# Reshaping a minibinder against a DUF5615 protein

The target is a DUF5615 domain-containing protein from Nitrosopumilales, and the binder is a 74-residue miniprotein with three helices. All structures and binding effects described here are computed predictions rather than measurements.

Target sequence: MSDIEFLIDENILGLDRFLDGYEIKYRKIGDPDCPKRGSKDPEVAKFAQKNKLVVLTNDDKLTKQCDLLDVEYLFMDLRDFAKKVNEYSKSH

Starting design: GKRMKFTEEEIELVIKALKELVDKIKGNEILQKFYELFLKAVEENDQERMLYAMFMISVYLRMILKGEENEEKN

A model of the two together, with the target as the first chain:
């Protein structure tokens, strides 16, 4: 049983349709009880911290706010992604 | 405008990493599906779908790691 829940940043809201197909728990910017679209990065990061959400984002400024608040995030950079996948493969 | 922000070299690194992952965990339909989605997105030069495929793979791997943590606790 997984109790991990994700928060979709406003710049990648289209990801919700993919997550819906796999019973993954998530919220997204603009949902009721979530920051509205246009909210500033510190507000988004604080919300994620309070609710123990893993942030999904392609905005490196948001990741800096997450780092300051010790909020976990997944951020897409192709070289970093390839490196992480390779590391997973080697350890599993 | 900006069409694709990724170089061919970067895309090839991702493809190589994903192929090795998919081959290693043989029979994983979810990873295979998103690997194929990524390849199709590259062919179509669709950065948004490339990004979504990568996110789905990352989320899936994160869920696997969470499951492993839960087994260790129980």

Binder helix 1 lies along the target helix carrying Leu78, Phe81 and Val85, with salt bridges to target Arg79. Helix 2 meets target Phe18 and Tyr22. Helix 3 covers a hydrophobic patch that includes target Leu15, Leu56 and Met76. Each design modifies the parent sequence, meaning the best one so far.

## Design 1: Glu20Ser, Phe34Asp, Phe55His

Glu20Ser, Phe34Asp and Phe55His are expected to reduce affinity greatly. No reliable bound arrangement emerges, so only the old contacts offer clues. Binder Glu20 was peripheral, but Phe34 touched target Tyr22 and Phe55 sat in the hydrophobic patch. Polar replacements probably suit those surfaces poorly.

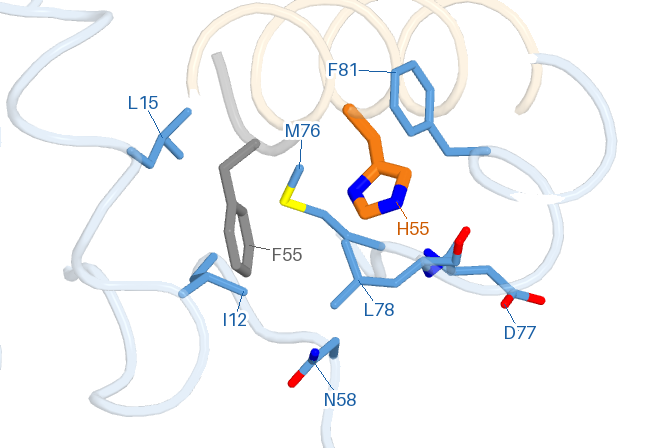
Phe55His, with the old side chain gray, the new one orange, and target residues including Leu15 and Met76 blue. Only one of the repeated predictions is pictured each time, with dashes for its possible hydrogen bonds; the text follows the consensus of the predictions, so the two can differ.

## Design 2: Phe55Leu, Ser58Thr, Arg62Lys

With Phe55Leu, Ser58Thr and Arg62Lys, predicted binding is much weaker. On helix 3, the smaller Leu55 keeps target Leu15, Leu56 and Met76 but loses Ile12, Thr57 and Leu74. Binder Thr58 meets target Leu74, and Lys62 preserves the salt bridge to target Glu72. Poorer filling of the patch may contribute.

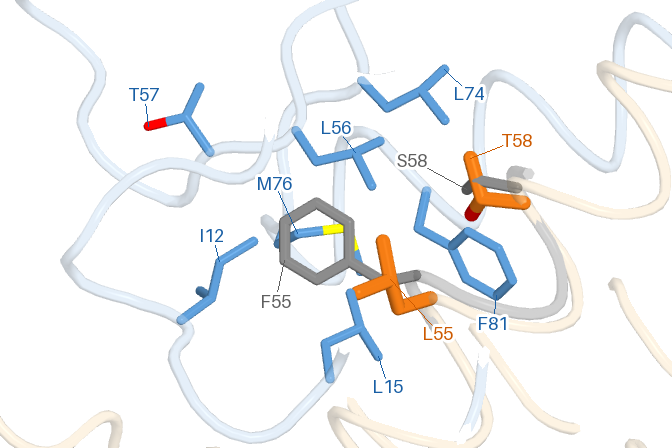
Phe55Leu and Ser58Thr beside target Leu15, Leu56, Leu74 and Met76.

## Design 3: Phe34Met, Lys66Arg

Phe34Met and Lys66Arg bring a predicted gain. Binder Met34 maintains contact with target Tyr22, while Arg66 stays against target Ile4 and adds a salt bridge to Asp3. That charge pair plausibly helps, although its effect is not isolated and binder Glu10 loses its own bridge. Both substitutions enter the parent sequence.

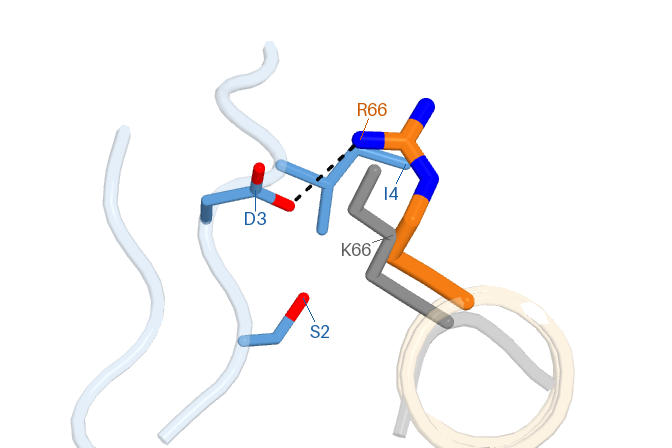
Lys66Arg beside target Ser2, Asp3 and Ile4.

## Design 4: Leu18Arg, Glu20Lys, Leu21Arg

The design with Leu18Arg, Glu20Lys and Leu21Arg is expected to be a much weaker binder. The two helix 1 leucines covered target Phe81, Val85 and Tyr88. The binder now sits differently, with both arginines pairing with target Asp70 and Lys20 lacking a stable partner. Charge seems incompatible with the original hydrophobic face.

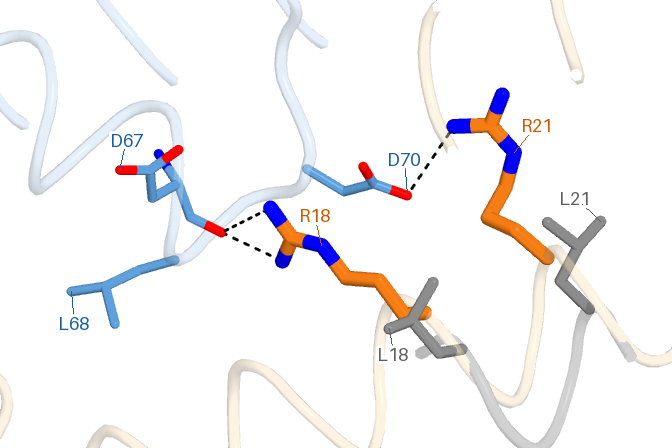
Leu18Arg and Leu21Arg near target Asp67 and Asp70, with the old binder overlaid on the new pose.

## Design 5: Leu13Arg, Tyr52Arg, Met63Phe

Leu13Arg, Tyr52Arg and Met63Phe give a large predicted loss. The binder cannot be placed reliably. Its Leu13 lay against target Arg79, Tyr52 against target Leu15 and Phe18, and Met63 against target Ile4 and Phe6. Repulsion at position 13 and buried charge at 52 are possible causes.

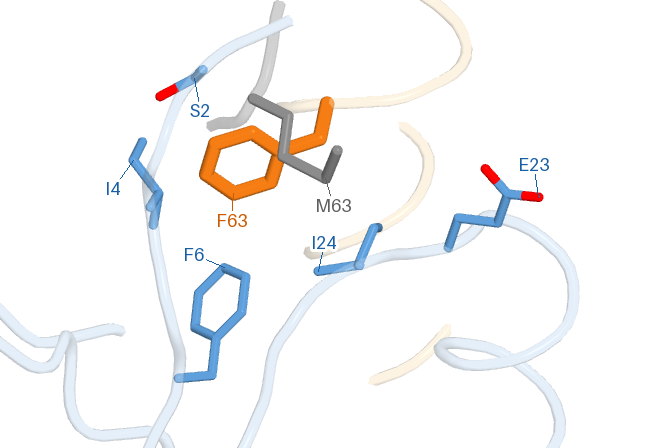
Met63Phe beside target Ile4, Phe6 and Ile24.

## Design 6: Leu21Asn, Met63Ser, Asn70Tyr

Predicted binding is sharply reduced by Leu21Asn, Met63Ser and Asn70Tyr. Binder Asn21 hydrogen-bonds to target Asn86 and Ser89 but gives up Tyr88. Binder Ser63 loses the methionine's contacts, and Tyr70 finds no lasting partner. The new hydrogen bonds apparently cannot repay the lost hydrophobic burial.

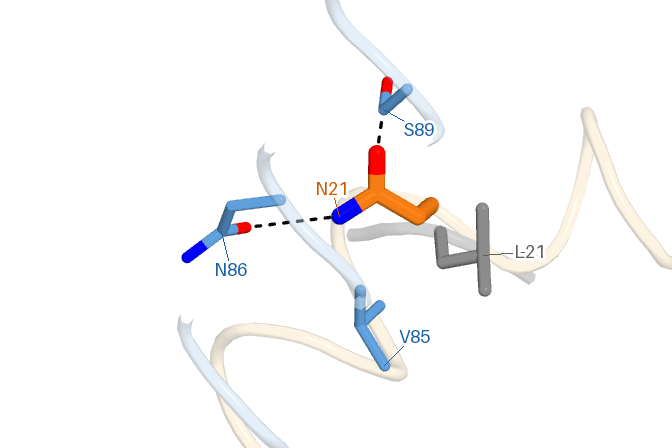
Leu21Asn near target Val85, Asn86 and Ser89, with the old binder overlaid on the new pose.

## Design 7: Leu21Gln, Ser58Glu, Met63Phe

Leu21Gln, Ser58Glu and Met63Phe are expected to reduce affinity substantially. The binder shifts and its Gln21 disengages, though its Phe63 still reaches target Ile4 and Phe6. Binder Glu58 presses a charge against target Leu74 and Met76, which serine only grazed, probably at a cost in lost hydration.

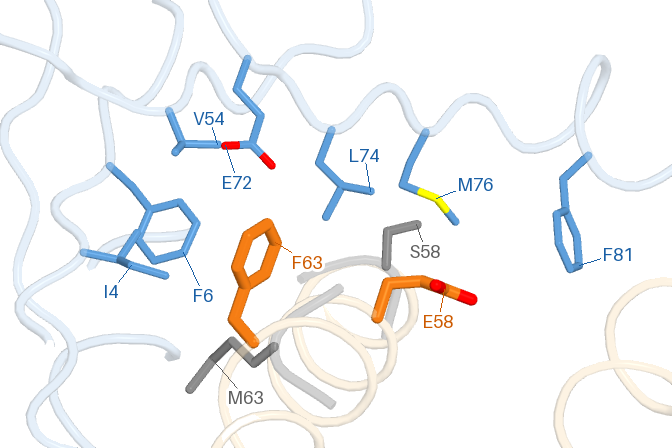
Met63Phe and Ser58Glu beside target Ile4, Phe6, Leu74 and Met76.

## Design 8: Glu10Asp, Tyr52Met, Met56Leu

With Glu10Asp, Tyr52Met and Met56Leu, predicted binding is improved. Binder Asp10 restores a salt bridge to target Arg79. On helix 3, Met52 retains target Leu15 and Phe18, while Leu56 trades target Phe18 for Leu19 and keeps Tyr22. Better charge pairing and hydrophobic fit may both contribute, and all three substitutions are carried forward.

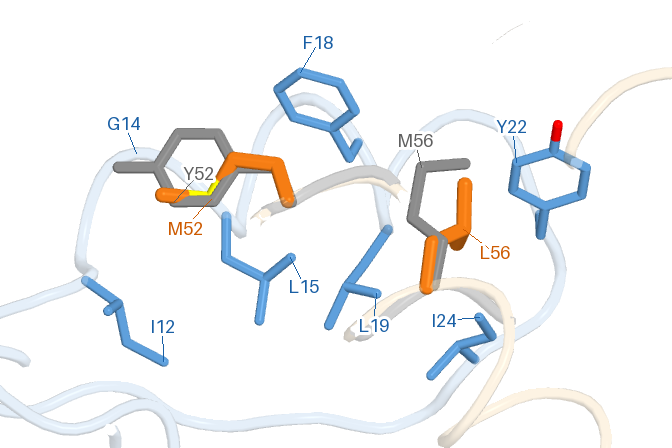
Tyr52Met and Met56Leu beside target Leu15, Phe18, Leu19 and Tyr22.

## Design 9: Phe55Met, Ser58Ala, Glu72Ala

Phe55Met, Ser58Ala and Glu72Ala are expected to enhance affinity. Binder Met55 gives up target Ile12 and Thr57 but reaches Leu74, which leucine at this position missed, so flexible length may matter more than an aromatic ring. Binder Ala58 settles against target Phe81, while binder Ala72 makes no persistent contact. This design becomes the parent sequence.

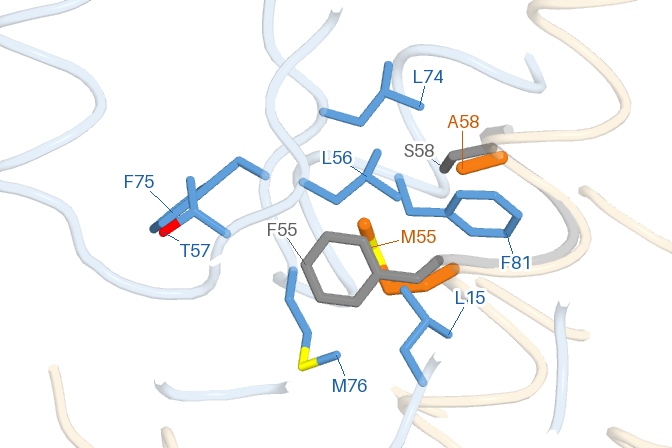
Phe55Met and Ser58Ala beside target Leu15, Leu74, Met76 and Phe81.

## Design 10: Gly1Asn, Glu71Pro

Gly1Asn and Glu71Pro produce a large predicted loss. Binder position 1 only brushes the target and position 71 has no stable partner, before or after, so their contacts do not explain it. Proline may disturb the end of helix 3. Elsewhere, binder Glu9 loses its bridge to target Arg79.

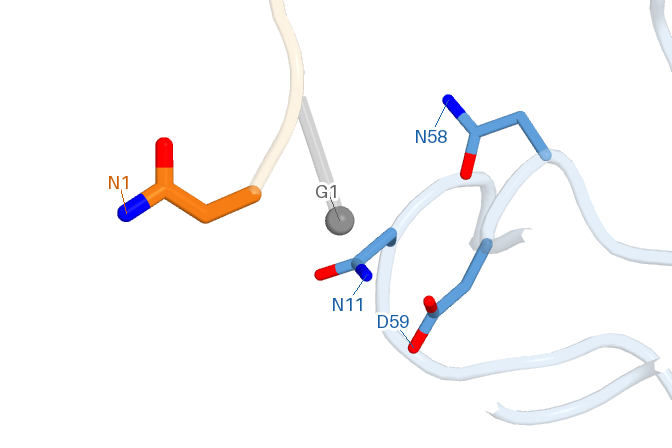
Gly1Asn near target Asn11, Asn58 and Asp59.

## Design 11: Glu20Asn, Val59Ala, Glu71Pro

Predicted binding is far weaker with Glu20Asn, Val59Ala and Glu71Pro. Binder Val59 touched target Phe6, Ile24 and Leu56, whereas alanine reaches only Phe6. Binder Asn20 largely withdraws from target Ser89. A gap at position 59 and the helix-breaking proline could both be responsible.

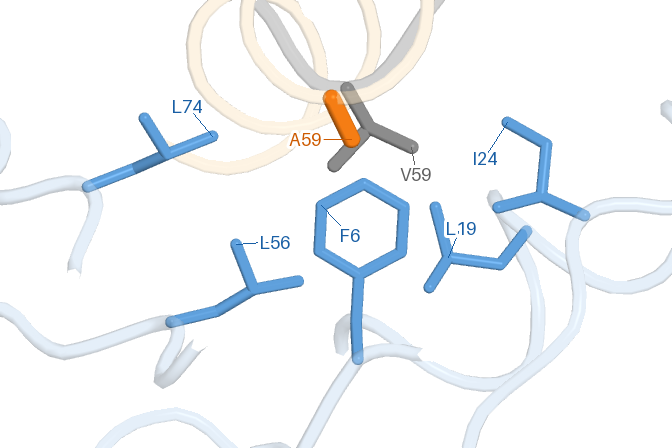
Val59Ala beside target Phe6, Ile24 and Leu56.

## Design 12: Arg62Leu, Met63Ile, Glu71Pro

Arg62Leu, Met63Ile and Glu71Pro are expected to make a much weaker binder. Binder Leu62 gains target Val54 and Leu74 but forfeits the salt bridge to target Glu72. Binder Ile63 loses target Ser2 and Ile4. Pro71 accompanies yet another large predicted loss, making it suspect, although it is not tested alone.

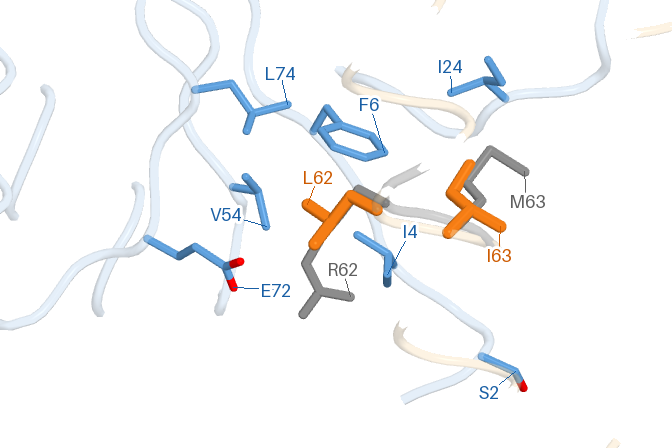
Arg62Leu and Met63Ile beside target Ile4, Phe6, Ile24 and Glu72.

## Design 13: Phe6Tyr, Gly67Glu

Phe6Tyr and Gly67Glu leave predicted binding essentially unchanged. In the binder's opening loop, Tyr6 keeps target Leu78 and adds hydrogen bonds to its backbone and to target Asp77. Binder Glu67 merely skims the target's N-terminus. The loss of binder Glu9's salt bridge may offset the new bonds.

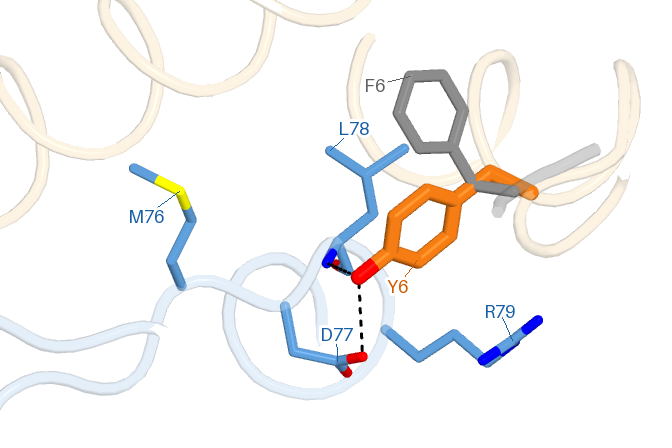
Phe6Tyr beside target Asp77, Leu78 and Arg79.

## Design 14: Phe6Tyr, Glu20Asn, Leu37Met

With Phe6Tyr, Glu20Asn and Leu37Met, expected affinity stays about the same. Here binder Tyr6 simply rests on target Leu78 as phenylalanine did, suggesting that its hydrogen bonds are not dependable. Binder Met37 preserves contact with target Phe18, and Asn20's looser contact with target Ser89 appears tolerable.

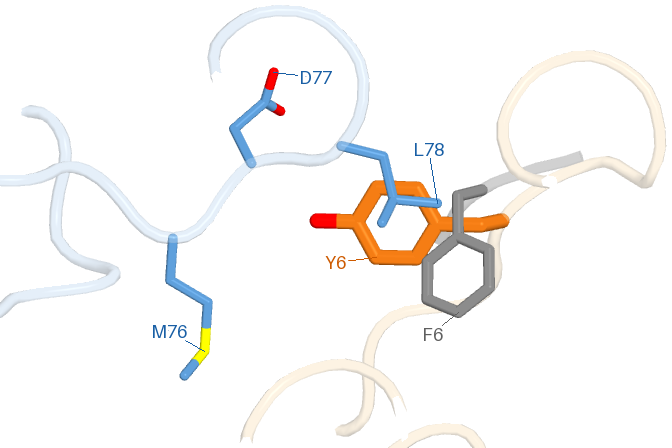
Phe6Tyr beside target Met76, Asp77 and Leu78.

## Design 15: Lys33Glu, Val59Ala

Lys33Glu and Val59Ala reduce predicted binding. On binder helix 2, Glu33 gains a hydrogen bond to target Tyr22, but binder Ala59 again falls short of target Ile24 and Leu56. With no proline involved, the case for valine's bulk grows stronger.

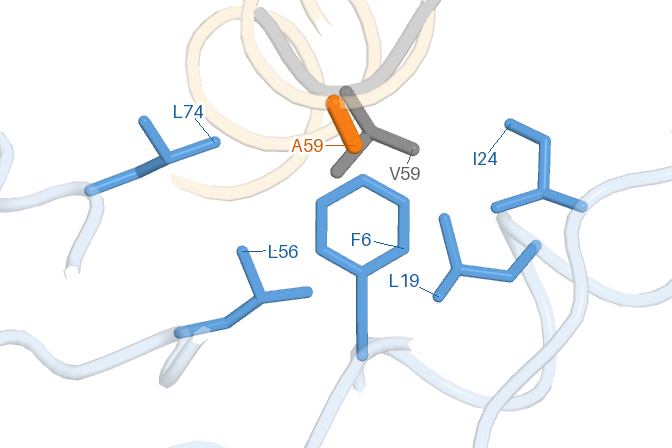
Val59Ala among target Phe6, Leu19, Ile24 and Leu56.

## Design 16: Lys33Glu, Met63Ile

Predicted binding is about the same with Lys33Glu and Met63Ile. Binder Glu33 only grazes target Tyr22, while Ile63 loses target Ser2 and Ile4 but holds Phe6 and Ile24. Both substitutions seem tolerated, which points to Val59Ala as the likelier liability in design 15.

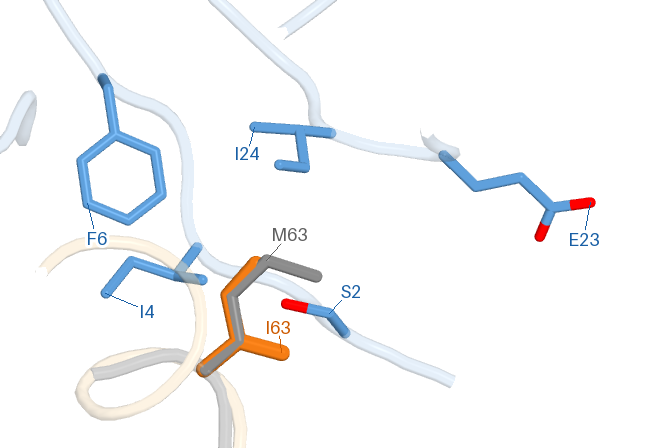
Met63Ile beside target Ile4, Phe6 and Ile24.

## The final design and what the target wants

Design 9 is the best overall and is expected to be a much stronger binder than the starting design. It carries Glu10Asp, Phe34Met, Tyr52Met, Phe55Met, Met56Leu, Ser58Ala, Lys66Arg and Glu72Ala.

Final sequence: GKRMKFTEEDIELVIKALKELVDKIKGNEILQKMYELFLKAVEENDQERMLMAMMLIAVYLRMILRGEENEAKN

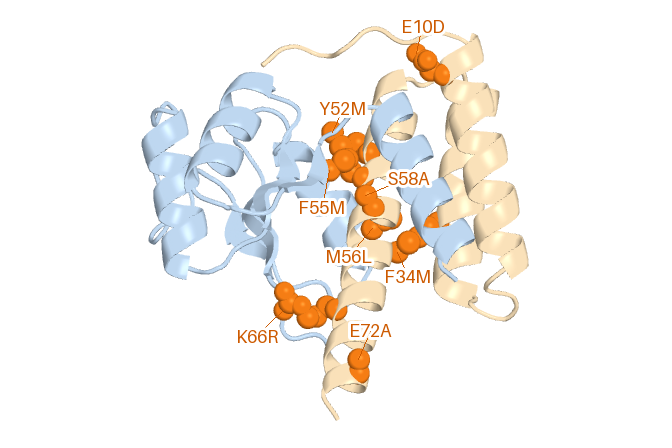
The final complex, with the target pale blue, the binder pale orange and side chains that differ from the start as orange spheres.

The predictions favor a broad hydrophobic interface with charge pairs at its edges, though grouped substitutions make each positional preference an inference. Binder Leu18 and Leu21 cover the target helix bearing Phe81 and Tyr88. On binder helix 3, the favored set is flexible methionine at 52 and 55, leucine at 56, small alanine at 58, valine at 59, and methionine or isoleucine at 63. Around this core, binder acids at 9 and 10 pair with target Arg79, and binder arginines at 62 and 66 pair with target Glu72 and Asp3.

The predictions disfavor polar or charged replacements at binder positions 18, 21, 55 and 58, a smaller side chain at 59, and proline near the end of helix 3. Extra hydrogen bonds appear to be a poor trade for hydrophobic contact.